The target is the molybdopterin synthase catalytic subunit of Bacillus subtilis.

Target sequence: MERFEITKTPINTENIIKKVEKREAGAITTFIGTVREWTNGKRTVRLEYEAYEPMAVQMLAQIGAEIEEKWEGASAAITHRIGVLDIGEAAVVIAVSSPHRKAAYEANEYAIERIKQIVPIWKKEIWEDGEQWIGDQLETTAYPNGKPDLSEGEQHD

Starting nanobody binder: EVQLVESGGGLVQPGGSLTLSCAASGFTFIAEAMAWYRQAPGKKRELVAGIMSNGRAGYMDSVKGRFTISRDNAKNSVYLQMNSLRAEDTAVYYCAAYGEYRGSSDLYWGQGTLVTVSS

Computed backbone of the complex, before any changes:
Amino acid sequence: MERFEITKTPINTENIIKKVEKREAGAITTFIGTVREWTNGKRTVRLEYEAYEPMAVQMLAQIGAEIEEKWEGASAAITHRIGVLDIGEAAVVIAVSSPHRKAAYEANEYAIERIKQIVPIWKKEIWEDGEQWIGDQLETTAYPNGKPDLSEGEQHD
Amino acid sequence: EVQLVESGGGLVQPGGSLTLSCAASGFTFIAEAMAWYRQAPGKKRELVAGIMSNGRAGYMDSVKGRFTISRDNAKNSVYLQMNSLRAEDTAVYYCAAYGEYRGSSDLYWGQGTLVTVSS
């Protein structure tokens, strides 16, 4: 049973919780990140997520290891969904078990913030009248003889 | 064995530019994915940008529009062009690459190169 996973199918939250169940746990906390309808004054129709899956899985596992190091007895499971998601679907589910409820909350908050910092997952918002990648996904060109020199190095407002 | 060697770090004034390079050797094939991470003093390592073997790239919000990642598949190398540098960009920058070695794929890291943005 993989505790750290990228999936293209709907996440079963109960299964994620089961991955961290143990007799020593006094608490299990669950974070469910869902697709919301409105972003920046535009009505979001759906999201598309992309990841390089093997790298993303290793970074999720690293977050799990960081949690076990910082909170003795804590255990985490993280599943992030990729592909096209509709409004209300879960994009990520994080479950943390711990002997103590405070640690379960703290480690879960830690996990979601670390995912945003280290895991190579990108999203595209799809609106009624168009689409745009969050993070401004730029196509790049290989430079066989050296360093890139792009005019976009100038300031933009 | 697999080696990732970064270069191009140094001291630069705010608003300046630097180009980081990372050469990967020892993989059976070209790396499937390569990325730049950074670690500022007192902070945990964070992703800066990633790029796949087909050239598709992604950036964290804090650097988009200022940094550009690119790769040369023939040399199995990745580059980071950093423009409009700010003091908060001061960090050790690490190259990461995912690829196959001895029949097994894994994530490998370079030793890091220091970038200091200071007047």

Nothing here has been measured: every structure and every effect on binding is a model's prediction.

## Mutant 1

The binder changes Phe29 to Ser, Met52 to Arg and Gly58 to Lys, and is predicted to bind more strongly than the starting design. In CDR2, Arg52 still rests against target Tyr52 and adds a hydrogen bond to the backbone of target Ala51. Where glycine only grazed target Trp122, Lys58 lies against it and forms salt bridges with target Glu50 and Asp136. Position 29 makes no lasting contact either way. Positive charge plausibly suits this acidic patch, though no replacement is tested alone. This mutant becomes the current lead.

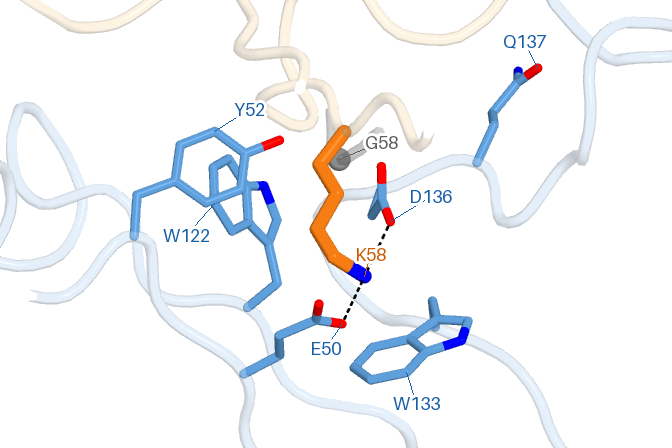
Gly58 to Lys, with the old residue gray, the new orange, and target Glu50, Tyr52, Trp122, Trp133, Asp136 and Gln137 blue. Only one of the repeated predictions is pictured each time, with dashes for its possible hydrogen bonds; the discussion ignores those that don't recur across predictions.

## Mutant 2

If the current lead is given Arg52 to Val, Tyr59 to Asn and Leu107 to His, it will likely bind far worse. The original residues touch target Ala51, Tyr52, Met55, Gln58, Trp122 and Gln137. The mutant cannot be placed reliably, so its contacts offer no explanation.

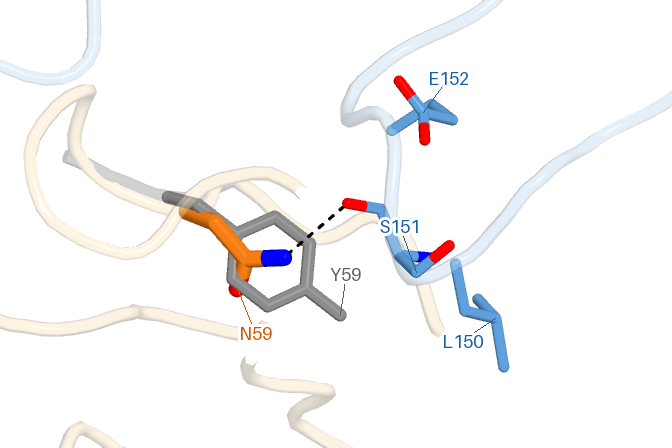
Tyr59 to Asn near target Leu150, Ser151 and Glu152, with the old binder overlaid on the new pose.

## Mutant 3

With Ala33 to Val and Ala57 to Pro, binding is expected to stay about level. In CDR1, Val33 keeps target Tyr52 and also reaches Met55, while position 57 remains marginal. The binder shifts, gaining salt bridges but losing other contacts, perhaps an even trade. The current lead stands.

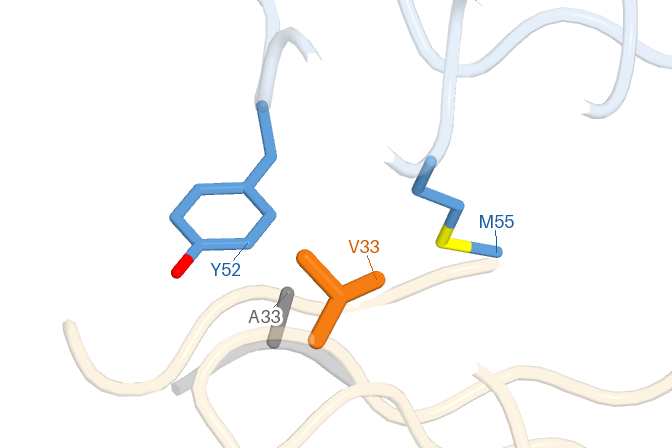
Ala33 to Val beside target Tyr52 and Met55.

## Mutant 4

Given Ile51 to Tyr and Ala57 to His, the model expects diminished binding. Binder Tyr51 gains a backbone hydrogen bond to target Tyr52, while His57 only skims the surface. As the pose moves, framework Tyr37 and Leu47 lose contacts with target Ile118, which may outweigh the gains.

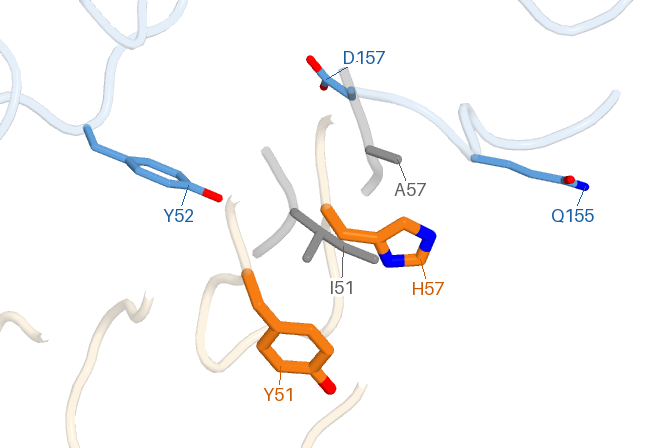
Ile51 to Tyr and Ala57 to His, with target Tyr52, Gln155 and Asp157.

## Mutant 5

With Ala57 to Pro and Tyr98 to Ala, predicted engagement with the target intensifies. In CDR3, Tyr98 leaned on target Pro54, whereas the small alanine meets target Tyr52 and Met55. Binder Pro57 gains a backbone hydrogen bond to target Trp122, against which binder Arg52 and Arg56 now settle. Proline brought no net gain in mutant 3, so removing the bulky ring may be what permits this fit. Both replacements enter the current lead.

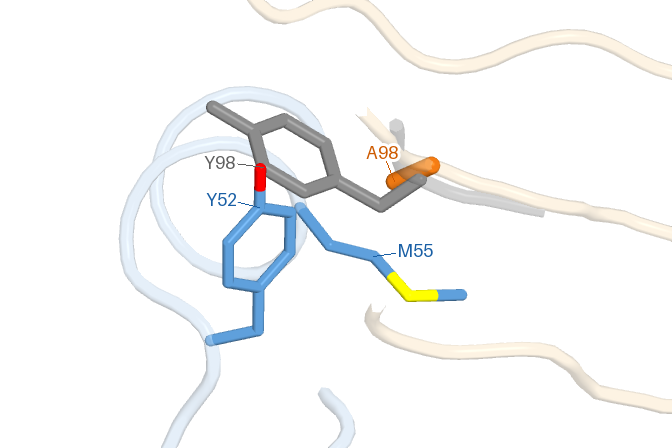
Tyr98 to Ala beside target Tyr52 and Met55, with the old binder overlaid on the new pose.

## Mutant 6

The mutant carrying Glu32 to Val and Leu107 to Gln is predicted to bind far less strongly than the current lead. Binder Glu32 lay against target Tyr52, and Leu107 against target Met55, Gln58 and Met59. A polar amide may suit those methionines poorly, but no dependable pose is available to check this.

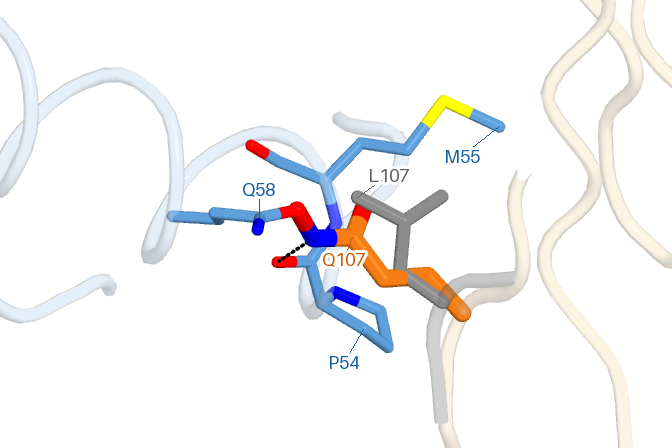
Leu107 to Gln near target Pro54, Met55 and Gln58, with the old binder overlaid on the new pose.

## Mutant 7

If the binder receives Glu32 to Trp, Arg56 to Gln and Ser105 to Tyr, it will likely bind much worse. Glutamine cannot reproduce the salt bridge from binder Arg56 to target Glu50, and the other replacements put large rings at positions that touched target Tyr52. Lost charge and crowding are both plausible causes, but the new pose is too uncertain to tell.

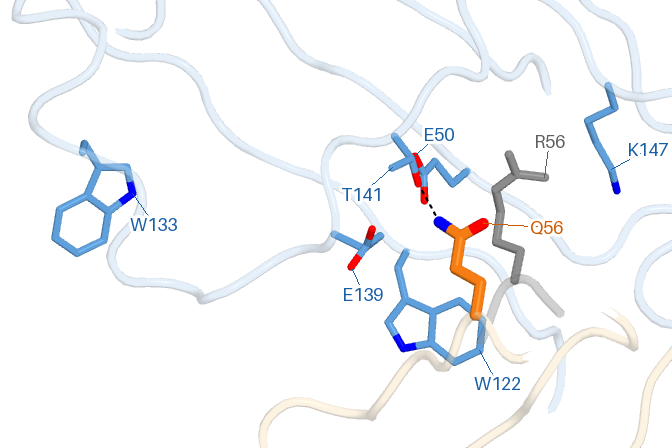
Arg56 to Gln, with target Glu50, Trp122 and Trp133 among the residues shown.

## Mutant 8

After Glu32 to Tyr and Leu107 to Val, binding is expected to roughly match the current lead. Binder residue 32 leaves target Tyr52 for the target's C-terminal tail. Val107 keeps target Met55 and Gln58, exchanging Met59 for Pro54. A smaller hydrophobic residue seems tolerable here, but neither replacement is kept.

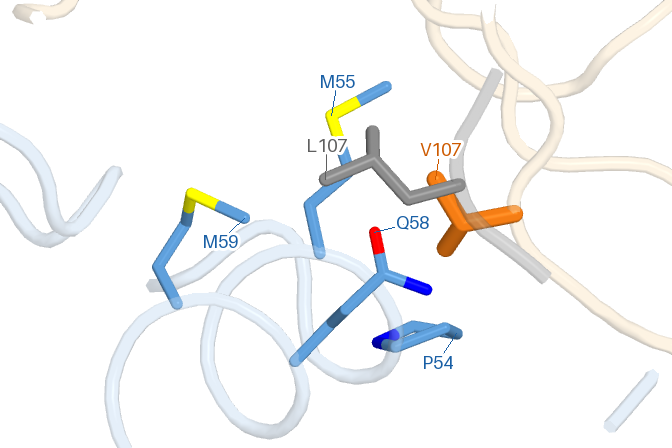
Leu107 to Val beside target Pro54, Met55, Gln58 and Met59.

## Mutant 9

Given Tyr59 to His, Ala96 to Met and Leu107 to Asn, the model expects weaker binding. Binder His59 remains peripheral, and Met96 makes firmer contact with target Met55. Asn107 hydrogen-bonds to target Gln58 and the Pro54 backbone but abandons both target methionines. New hydrogen bonds need not repay lost hydrophobic contact, since polar groups must shed water to form them.

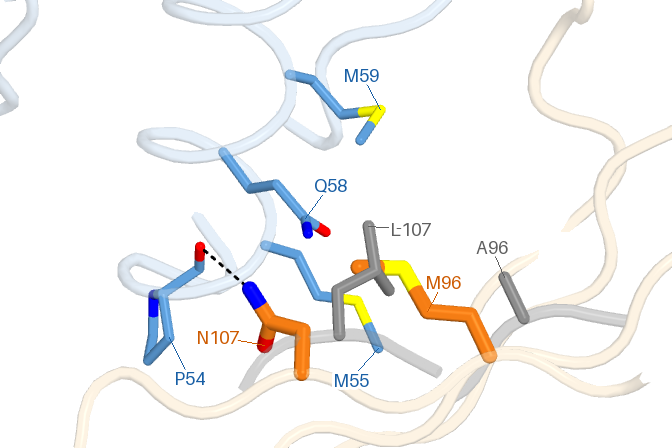
Leu107 to Asn and Ala96 to Met, with target Pro54, Met55, Gln58 and Met59.

## Mutant 10

With Ala33 to Ile, Arg52 to Val and Glu100 to Met, modelled engagement probably fades, though the result is uncertain. Binder Ile33 adds contact with target Pro54 and Met55, and Met100 finds no stable partner. However, binder positions 52, 56 and 57 all lose contacts with target Trp122, which may be the greater cost.

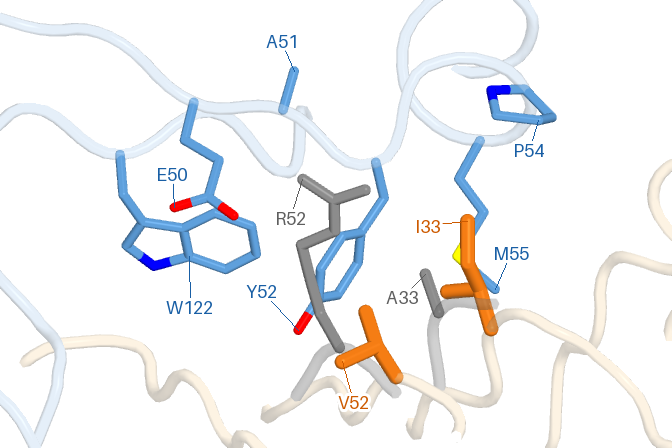
Ala33 to Ile and Arg52 to Val, with target Glu50, Ala51, Tyr52, Pro54, Met55 and Trp122.

## Mutant 11

The mutant with Asn54 to Leu, Lys58 to Arg and Ala98 to Met is predicted to bind about as strongly as the current lead. Binder Leu54 newly reaches the target's tail, and Met98 retains target Met55. Arg58 pairs with target Glu50 and Asp136, but binder Arg56 loses its own bridge to Glu50. The changes seem to cancel, and none is kept.

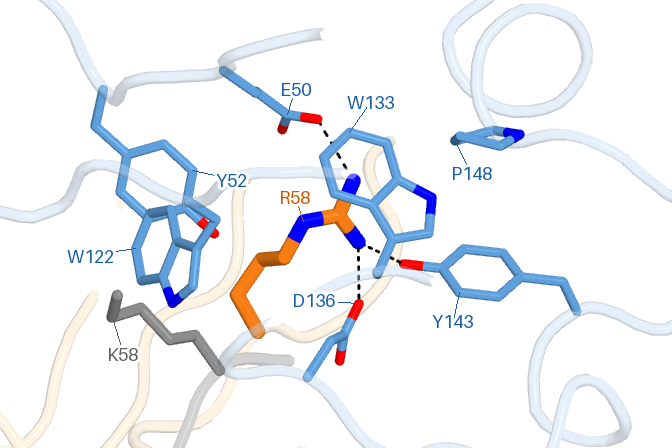
Lys58 to Arg, with target residues including Glu50, Trp122, Trp133, Asp136 and Tyr143.

## Mutant 12

If given Glu32 to Trp, Arg56 to Leu and Lys58 to Tyr, the binder will likely bind far worse. Two positive side chains that lay against target Trp122 disappear, and no trustworthy pose emerges. As in mutant 7, losing binder Arg56 coincides with gaining Trp32, so their effects cannot be separated.

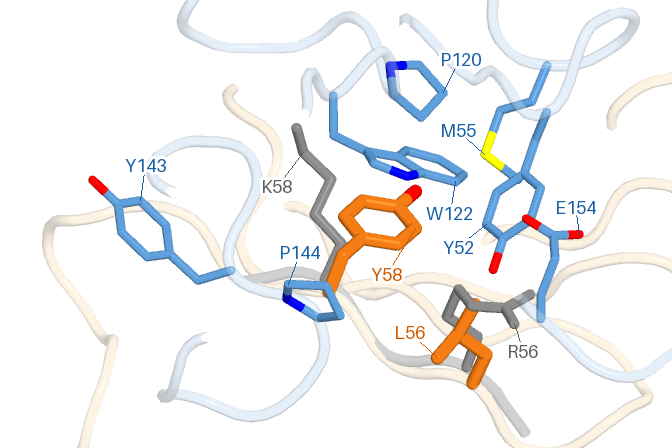
Lys58 to Tyr and Arg56 to Leu, with target Tyr52, Met55, Pro120 and Trp122 and the old binder overlaid on the new pose.

## Mutant 13

With Lys58 to Val and Ala96 to Leu, binding is expected to remain about level. Binder Val58 loses lysine's hydrogen bond to the target Ile121 backbone but touches target Pro120 and Trp122, while Leu96 fits against target Met55. Charge at binder position 58 therefore looks dispensable in this setting. The current lead is unchanged.

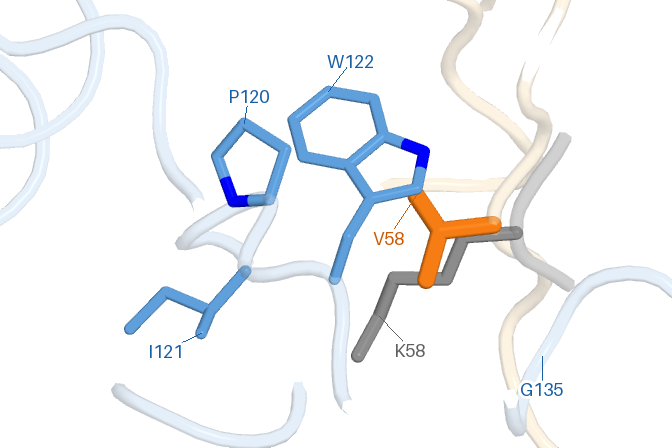
Lys58 to Val beside target Pro120, Ile121, Trp122 and Gly135.

## Mutant 14

Given Ala33 to Val, Gly99 to Phe and Asp106 to Leu, the model expects improved binding. Binder Val33 spans target Tyr52, Met55 and Trp122, where alanine reached only Tyr52. Phe99 merely brushes that tyrosine, and Leu106 gives up aspartate's hydrogen bond to target Gln58. Better hydrophobic filling by valine is a tempting explanation, but it brought no net gain in mutant 3, so its surroundings or companions may matter. All three replacements join the current lead.

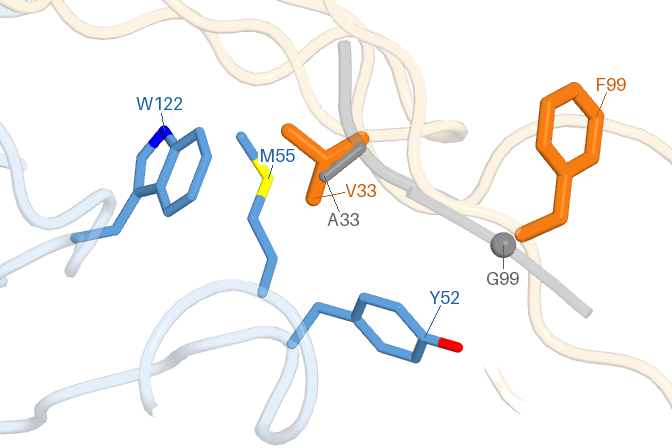
Ala33 to Val and Gly99 to Phe, with target Tyr52, Met55 and Trp122.

## Mutant 15

With Arg52 to Ser, Arg102 to Ser and Leu107 to Val, predicted engagement fades. Binder Ser52 touches target Tyr52 but loses arginine's contacts with target Glu50 and Trp122. Val107 lets go of target Met55, and position 102 has no lasting contact either way. Since Val107 was tolerated in mutant 8, losing Arg52 is the likelier cause.

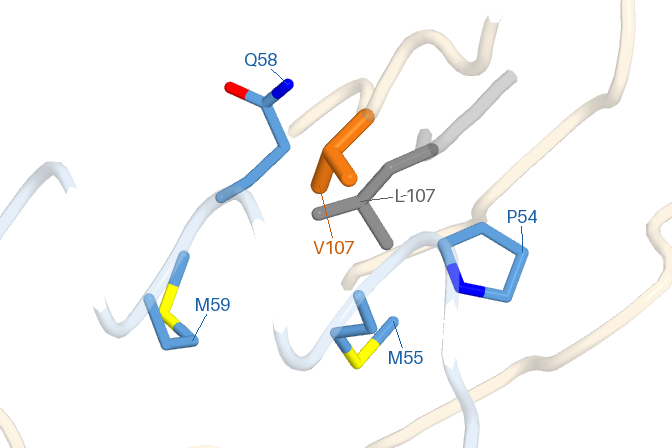
Leu107 to Val, with target Pro54, Met55, Gln58 and Met59.

## Mutant 16

The mutant bearing Val33 to Ala, Arg102 to Ser and Ser105 to Pro is predicted to bind less strongly than the current lead. Binder Ala33 retains only target Tyr52, and Ser102 again has no steady partner. Pro105 meets target Pro54 and Val57 but lacks serine's hydrogen bond to Tyr52. Either loss could contribute, as could binder Arg52 slipping away from target Glu50 and Trp122.

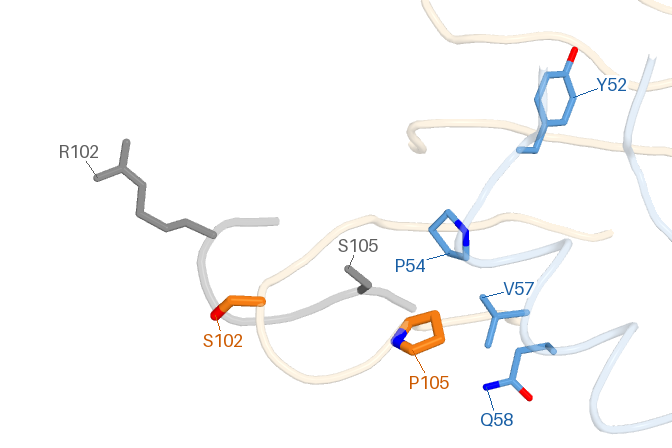
Ser105 to Pro and Arg102 to Ser, with target Tyr52, Pro54, Val57 and Gln58.

## What the predictions favor

Mutant 14 is the best design overall, predicted to bind far better than the start. It carries Ser29, Arg52 and Lys58 from mutant 1, Pro57 and Ala98 from mutant 5, and its own Val33, Phe99 and Leu106.

Final sequence: EVQLVESGGGLVQPGGSLTLSCAASGFTSIAEVMAWYRQAPGKKRELVAGIRSNGRPKYMDSVKGRFTISRDNAKNSVYLQMNSLRAEDTAVYYCAAAFEYRGSSLLYWGQGTLVTVSS

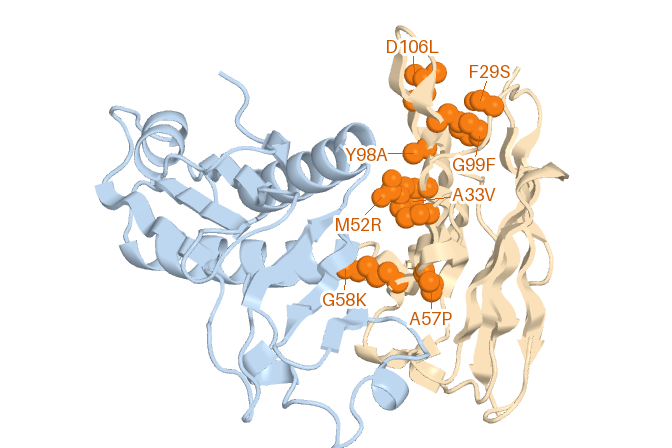
The final complex, with the target pale blue, the binder pale orange and side chains that differ from the start as orange spheres.

The predictions favor long, positive side chains at binder positions 52 and 56, where arginines can both pair with target Glu50 and lie against Trp122. Binder Pro57 adds a backbone contact there, and position 58 tolerates lysine, arginine or valine. Around target Tyr52 and Met55, the favored binder residues are modest hydrophobic ones (Val33, Ala98 and Leu107), with Ser105 supplying a hydrogen bond. Framework Tyr37, Lys44, Arg45, Leu47 and Trp109 complete the interface against target Met59, Glu69, Arg114, Gln117 and Ile118.

Because the replacements come in groups, the warnings are inferences. The predictions disfavor polar residues at binder position 107, short ones at 52, losing Arg56 while adding Trp32, and changes that pull the framework away from target Ile118.